The target was coenzyme PQQ synthesis protein D (PqqD) from Microbacterium.

Target sequence: MGHSETQQWRIADAVAWTSNSDGIVALDLESETAHPTALLGTAAFIWDELDANGPIDTEHLLRNIAMAFEVGVDEIRADVIDLLATLRDGGLATTQVSTTVG

Starting nanobody, numbered sequentially along the chain: QVQLQESGGGLVQAGGSLRLSCAASGQTDSTNAMGWFRQAPGKEREFVALIDLSGGSTYYADSVQGRFTISRDNAETTVYLQMNSLKPEDTAVYYCAAAKMSGGFSVLVALYWGQGTQVTVSS

In silico complex, binder last:
């Protein structure tokens, strides 16, 4: 029985954010050069998923988003992965490894 | 990194017009859109308008639709916001933003901001 490793996404530890009717404004508190990042539309929903259900693996996150917007996972995969990379590059989201021992 | 410099703010009477400008400099590899947000005293920063720099598509908040027009120069280094029929509730600091937009407007992340320019609309 081998080990299975799943990469999970979560909001980074030192992030503060606020919500309004337009979306989310988030800030990495440890970056001296960071500016706020505004997340609107589906990006705000994805942030809320990370807040509510993180740490969460990419495929599970994709299923949640696809279900909520009544679309196919394949229709949104590239956009969601790109958003997650953007959030990681900006210090707002990070990944961790979850190991499943079977 | 992107550096953004706003100009054109000021004091104007209700019903009047102003034109804001935002000049972008630096490396823009991670952004494909530019636009405007605003923040009134005691309120959160809110979306105003955005232009997709690749296709030229424009997007507006409901509160400004039909009154404000976003545009860009041919070199795509300067973005303008023409604000007509201004109301006292348009009073705010206006921030230029450089953003990453994918899936049309469905996924929008504003990553870089200018220092802001004050717009004050008197009744």
């Amino acid at each position: 029985m081998g080990h299975s490793e799943t990469q999970q996404w979560r909001i980074a530890d030192a992030v503060a954010w606020t919500s309004n009717s337009d979306g989310i404004v988030a800030l990495d508190l440890e970056s001296e050069t960071a500016h706020p990042t505004a997340l609107l539309g589906t990006a705000a929903f994805i942030w809320d998923e990370l807040d509510a259900n993180g740490p969460i693996d990419t495929e599970h996150l994709l299923r949640n988003i696809a279900m909520a917007f009544e679309v196919g996972v394949d229709e949104i995969r590239a956009d969601v992965i790109d958003l997650l990379a953007t959030l990681r590059d900006g210090g707002l989201a990070t990944t961790q490894v979850s190991t499943t021992v079977g | 990194q992107v550096q953004l410099q706003e100009s054109g703010g000021g004091l104007v009477q209700a019903g009047g017009s102003l034109r804001l400008s935002c000049a972008a400099s630096g490396q823009t590899d991670s952004t494909n859109a530019m636009g405007w947000f605003r923040q009134a005293p005691g309120k959160e920063r809110e979306f105003v308008a955005l232009i997709d720099l690749s296709g030229g598509s424009t997007y507006y908040a409901d509160s400004v639709q039909g009154r404000f027009t976003i545009s860009r120069d041919n070199a795509e280094t300067t973005v303008y916001l023409q604000m007509n029929s201004l109301k006292p509730e348009d009073t705010a600091v206006y921030y230029c933003a450089a953003a990453k937009m994918s899936g049309g407007f469905s996924v929008l992340v504003a990553l870089y901001w200018g220092q802001g320019t004050q717009v004050t609309v008197s009744s």

All structures and binding effects described here were computed, and none was tested by experiment.

The first candidate carried G103L in the binder's CDR3 loop, where Gly103 only grazed the target's Asp79. The predicted effect on binding was neutral. Leu103 found no lasting partner, so its hydrophobic bulk apparently went unused. The starting design remained the baseline.

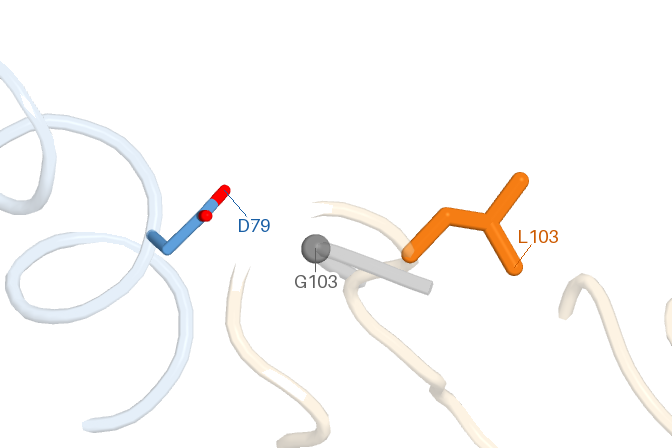
G103L near the target's Asp79, with old side chains in gray, new ones in orange and target residues in blue. Here and below, any dashes link polar atoms that lie close in one sampled model; the text follows the consensus of the predictions, so the two can differ.

A110G and L111E came together in CDR3. Ala110 had shared a backbone hydrogen bond with the target's Ala38, and Leu111 had rested against its Thr86. With both edits, predicted affinity was preserved. Gly110 merely brushed the target's His35, Pro36 and Thr37, and Glu111 held no contact. A new contact from framework Arg45 to the target's Pro36 may have offset some losses. Neither edit was kept.

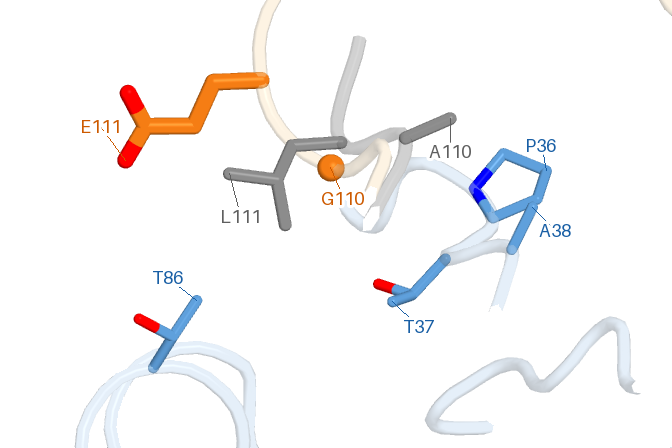
A110G and L111E with the target's Pro36, Thr37, Ala38 and Thr86.

L108T changed a CDR3 leucine that lay against the target's Leu40 and paired with it backbone to backbone. The modeled complex was much tighter than the baseline's. Thr108 kept both interactions, so contacts alone did not explain the gain. Threonine branches at its beta carbon and favors an extended backbone, which may have suited pairing with this target strand. This became the baseline.

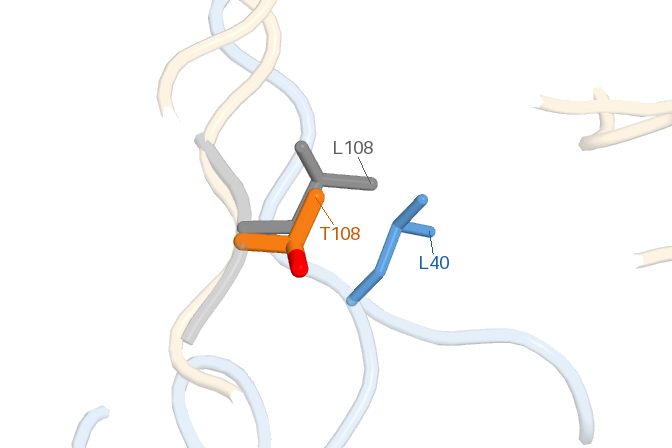
L108T beside the target's Leu40.

The next candidate combined V109T and A110R. Val109 had touched the target's Leu39, while Ala110 had contacted Ala38 and bonded to its backbone. The predicted effect was strongly unfavorable. No reliable binding arrangement emerged, leaving no contacts to interpret. Added polarity and a long charged side chain may have suited this nonpolar stretch poorly. Both edits were dropped.

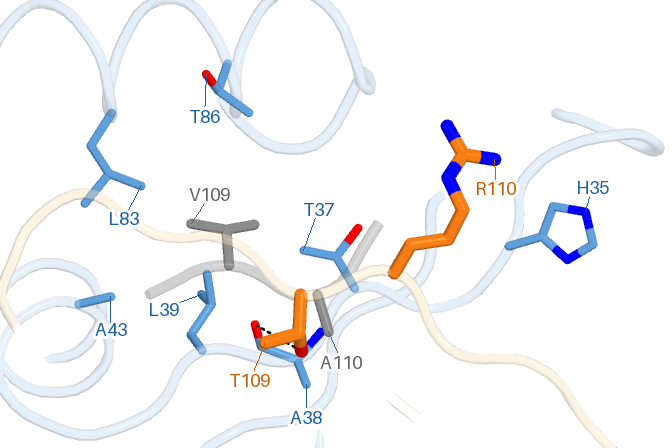
V109T and A110R with target residues including Ala38 and Leu39.

G104D and S106N altered two CDR3 residues: Gly104, which skimmed the target's Asp79, and Ser106, which made a hydrogen bond to its Thr42 involving backbone. Predicted affinity climbed. Asn106 paired with Thr42 backbone to backbone, while Asp104 had no consistent partner. The binder's Val107 gained contact with Thr42, and framework Glu46 no longer sat near the target's like-charged Asp22. The loop may have settled better, though neither edit could be credited alone. Both entered the baseline.

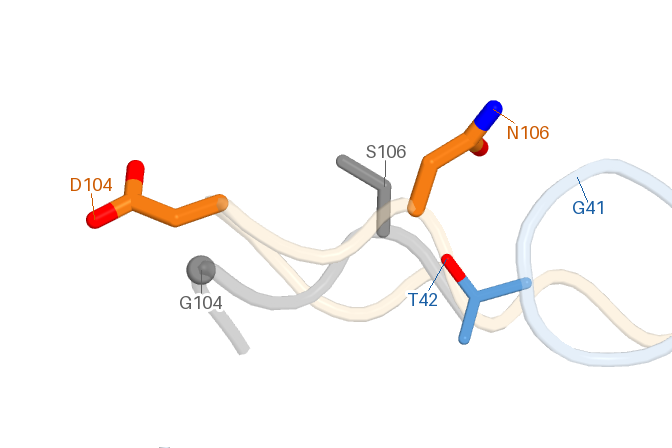
G104D and S106N near the target's Gly41 and Thr42.

S102H replaced a small CDR3 serine lying against the target's Asp79. The complex was predicted to be much looser. His102 hydrogen-bonded to the target's Asp82 and touched both it and Leu83, so the new contacts gave no clear explanation. The ring may have been awkward to accommodate against that helix. Ser102 stayed.

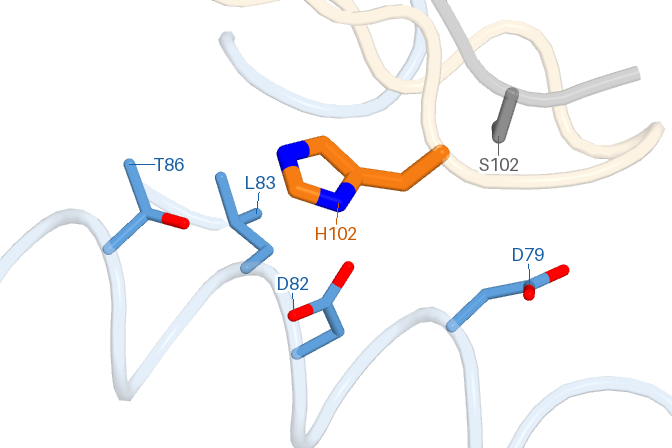
S102H with the target's Asp79, Asp82, Leu83 and Thr86.

T108G removed the side chain that touched the target's Leu40 alongside their backbone pairing. The computed effect was strongly unfavorable. Gly108 kept the hydrogen bond but lost the side-chain contact, and the binder's Val107 parted from the target's Thr42. Glycine's flexibility probably also made the extended conformation costlier to hold. The edit was discarded.

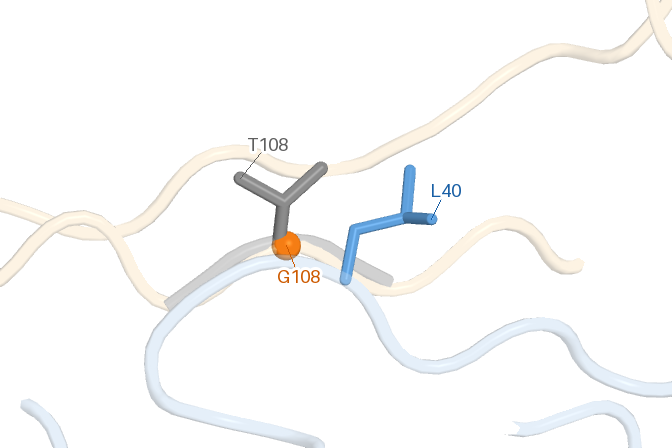
T108G beside the target's Leu40.

A110S added a hydroxyl to the alanine whose backbone bonded to the target's Ala38. Predicted affinity fell sharply. Ser110 retained that bond and touched Ala38, while the binder's Leu111 lost the target's Thr86. Placing a hydroxyl against a methyl group may have cost hydration with little in return. The baseline was unchanged.

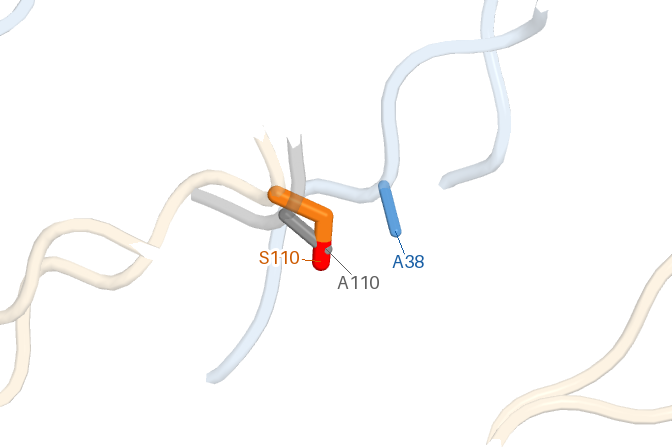
A110S beside the target's Ala38.

F105A and V107N were paired in CDR3. Phe105 had touched the target's Ile76 and made a backbone-mediated hydrogen bond to Thr42, and Val107 had lain against the target's Thr42, Ala43 and Leu83. The modeled complex was far looser than the baseline's. Ala105 kept no stable contact, and Asn107 reached only Thr42. Lost hydrophobic burial was the likely cause, though its division between the edits was unknown. Neither was retained.

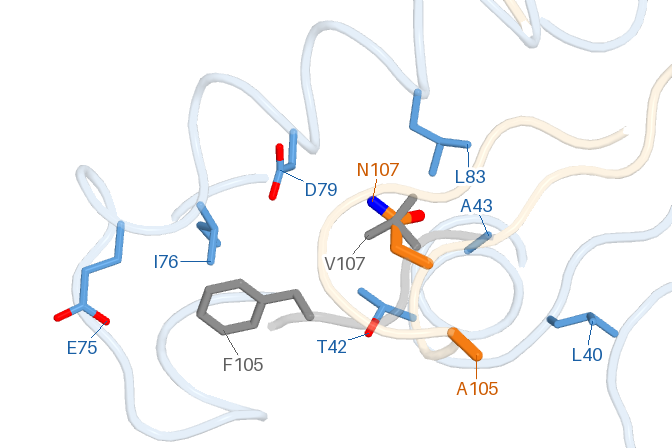
F105A and V107N with target residues including Thr42, Ala43, Ile76 and Leu83.

T108L restored leucine where threonine touched the target's Leu40 and paired with its backbone. The predicted effect was strongly unfavorable. Leu108 made the same contacts, and framework Glu46 again approached the target's Asp22. Threonine had now outperformed both leucine and glycine, consistent with a need for a compact, strand-favoring side chain. Thr108 stayed.

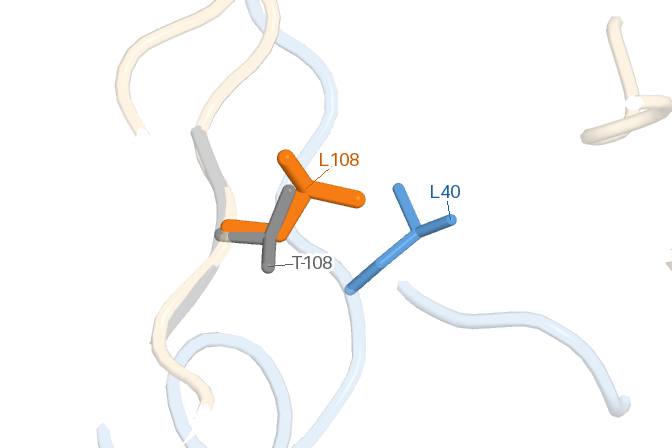
T108L beside the target's Leu40.

V107W enlarged the valine that contacted the target's Thr42, Ala43 and Leu83. Predicted affinity rose. Trp107 kept those contacts, reached the target's Asp82 and hydrogen-bonded to the backbone of Asp79. The indole probably covered more helical surface while its ring NH found an acceptor. Backbone-mediated bonds also appeared from the binder's Phe47 to the target's Asp22 and from its Asp104 to Asp79. This became the baseline.

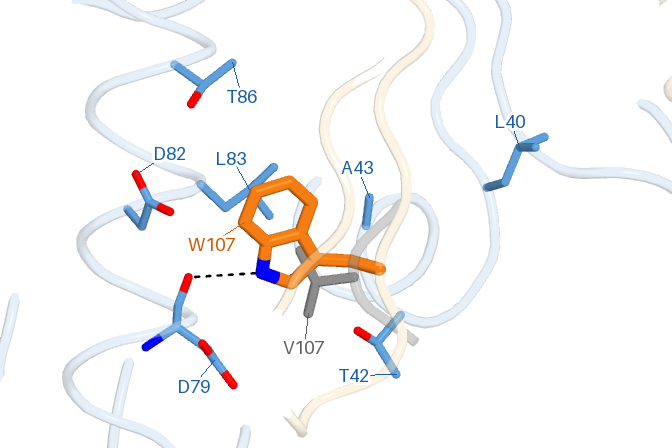
V107W with target residues including Thr42, Ala43, Asp79, Asp82 and Leu83.

D104H replaced an aspartate that made a backbone-mediated hydrogen bond to the target's Asp79 while sitting near its negative charge. The modeled complex was about as tight as before. His104 kept the bond without the charge pairing, although the binder's Asn106 lost a bond to the target's Thr42. Any repulsion had apparently cost little. Asp104 stayed.

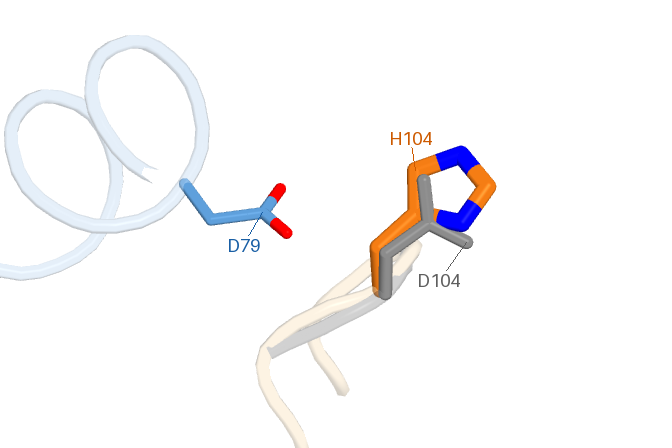
D104H beside the target's Asp79.

V109F put an aromatic ring in place of the valine touching the target's Leu39. The computed effect was strongly unfavorable. Phe109 reached the target's Thr37, Leu39, Ala43, Leu83, Thr86 and Leu87, yet this wider reach brought no benefit. The ring probably crowded the space between strand and helices. The edit was dropped.

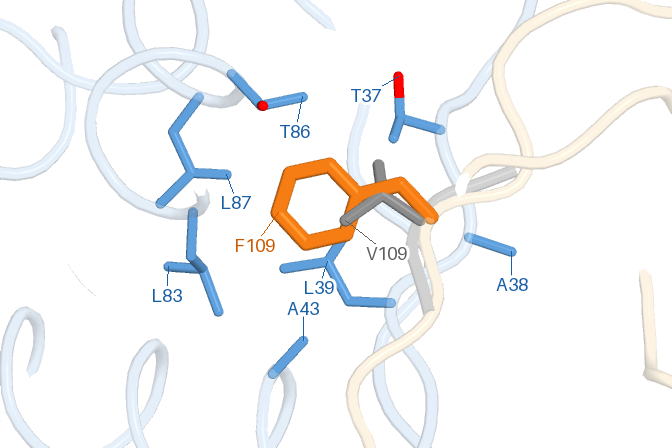
V109F with target residues including Leu39, Ala43, Leu83 and Leu87.

V109T, this time alone, changed the same valine against the target's Leu39. Predicted affinity declined. Thr109 still touched Leu39, and since threonine has nearly valine's shape, the likely cost was a hydroxyl in nonpolar surroundings. The milder loss suggested that A110R had contributed to the earlier paired result, although the baseline had since changed. Val109 stayed.

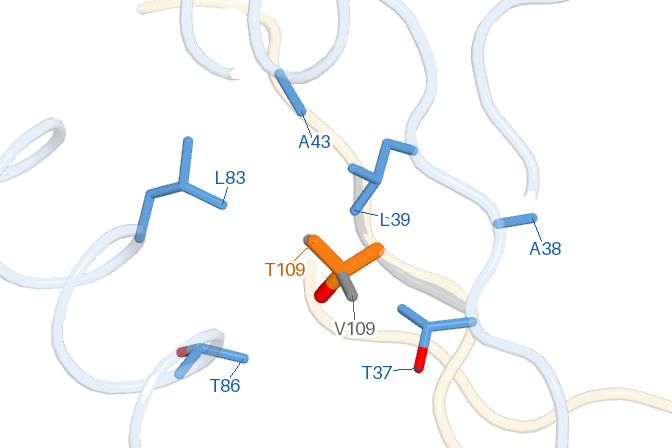
V109T with target residues including Leu39, Ala43 and Leu83.

F105I came with A110L. By now Phe105 nestled among the target's Thr42, Ile46, Ile65, Phe69, Ile76, Asp79 and Val80, with backbone-mediated bonds to Thr42 and Asp79. Ala110 paired with the target's Ala38. The complex was predicted to be much looser. Ile105 kept the bonds but rested only against Ile76 and Asp79. Leu110 kept its pairing and touched the target's Ala38 and Leu40, while framework Phe37 and Phe47 lost those respective contacts. An underfilled pocket, crowding at the strand, or both could have been responsible. Neither edit was kept.

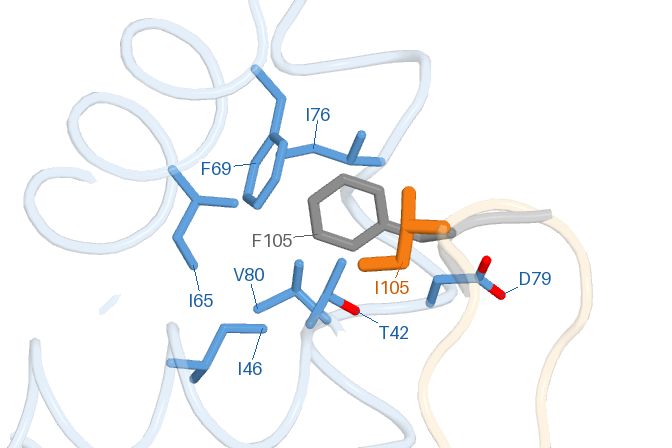
F105I with target residues including Ile46, Ile65, Phe69, Ile76 and Val80.

D104N swapped acid for amide at the residue bonded through backbone to the target's like-charged Asp79. The predicted effect was neutral. Asn104 preserved the bond. With aspartate, histidine and asparagine performing alike, the backbone seemed to matter more here than the charge. The baseline stood.

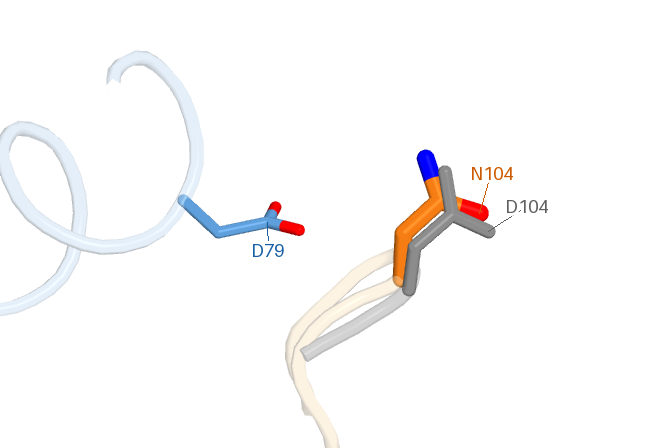
D104N beside the target's Asp79.

G103Y changed the glycine that lightly brushed the target's Asp79. Predicted affinity held steady. Tyr103, like leucine earlier, found no lasting partner and probably faced solvent. The binder's Ser102 gained a hydrogen bond to Asp79 as Asp104 and Phe105 lost theirs. The edit was not adopted.

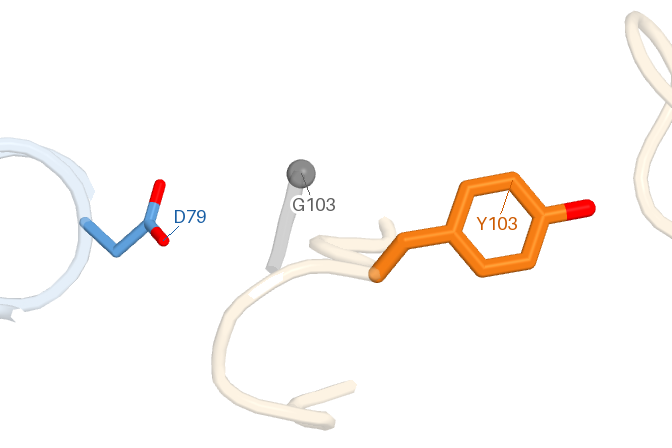
G103Y near the target's Asp79.

N106G stripped the side chain from a residue held to the target's Thr42 by backbone hydrogen bonds. The modeled complex was comparable to the baseline's. Gly106 kept those bonds and the binder's Trp107 added one to Thr42, suggesting that the asparagine side chain was dispensable. Asn106 nevertheless stayed.

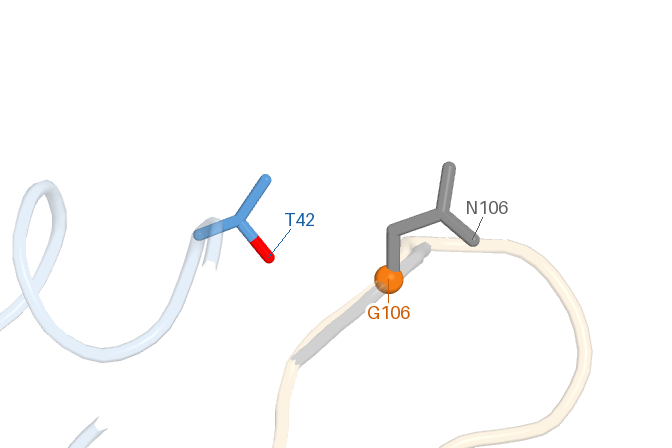
N106G beside the target's Thr42.

G103D was combined with A110V. Gly103 had been in marginal contact with the target's Asp79, and Ala110 had paired with its Ala38. The predicted effect was favorable. Asp103 made a backbone-mediated bond to Asp79 despite their like charges, and Val110 added contact with Ala38 while keeping the pairing. Framework Glu44 reached the target's Asn20, although Phe37 and Phe47 lost contacts with the target strand. Valine's compact, strand-favoring shape may have helped, but neither edit was isolated. Both were kept.

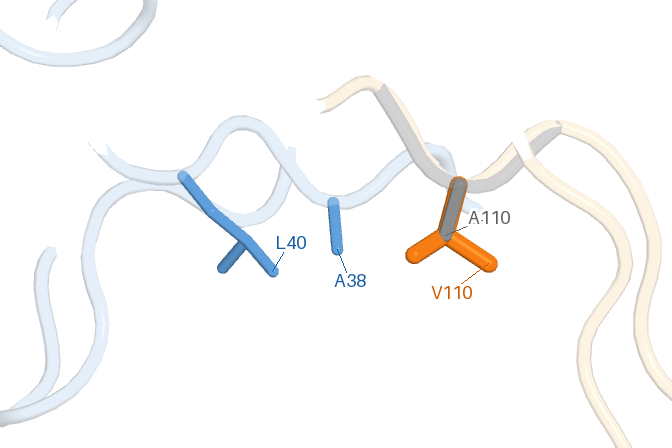
A110V with the target's Ala38 and Leu40.

That candidate was the best overall, carrying G103D, G104D, S106N, V107W, L108T and A110V. Its interface was modeled with confidence, and it was predicted to bind far better than the starting design.

Final sequence: QVQLQESGGGLVQAGGSLRLSCAASGQTDSTNAMGWFRQAPGKEREFVALIDLSGGSTYYADSVQGRFTISRDNAETTVYLQMNSLKPEDTAVYYCAAAKMSDDFNWTVVLYWGQGTQVTVSS

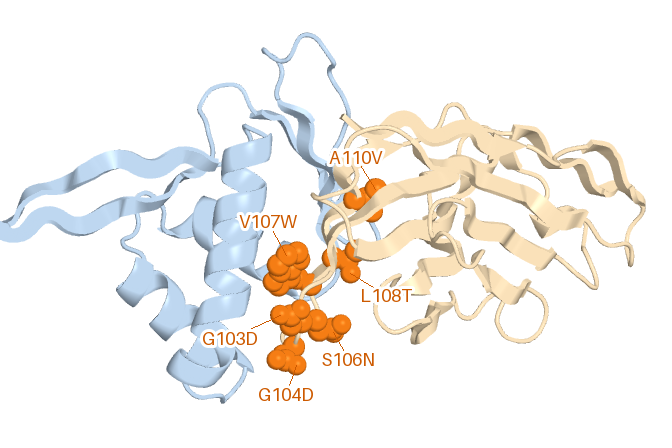
The whole final complex, with the target in pale blue, the binder in pale orange and side chains that differ from the start as orange spheres.

For this target, the predictions favored a CDR3 that paired with the strand from Ala38 to Leu40 using compact, beta-branched residues: Thr108, Val109 and, less certainly, Val110. Against the target's helices they favored aromatics, with the binder's Trp107 spanning Thr42, Ala43, Asp82 and Leu83. The binder's Phe105 filled the hydrophobic pocket around Ile46, Ile65, Phe69, Ile76 and Val80, though it was never edited alone. The binder's Lys100, never varied, supplied a salt bridge to the target's Asp82 and a hydrogen bond to Thr86. Binder positions 103, 104 and 106 worked mainly through backbone and tolerated varied side chains.

The predictions disfavored histidine at binder position 102, glycine or leucine at 108, a ring or hydroxyl at 109, and serine at 110. They also disfavored long side chains at 110 and smaller ones at 105, though only in paired edits. Extra contacts were no guarantee of better predicted binding, and each side chain appeared to need the size and polarity of its own site.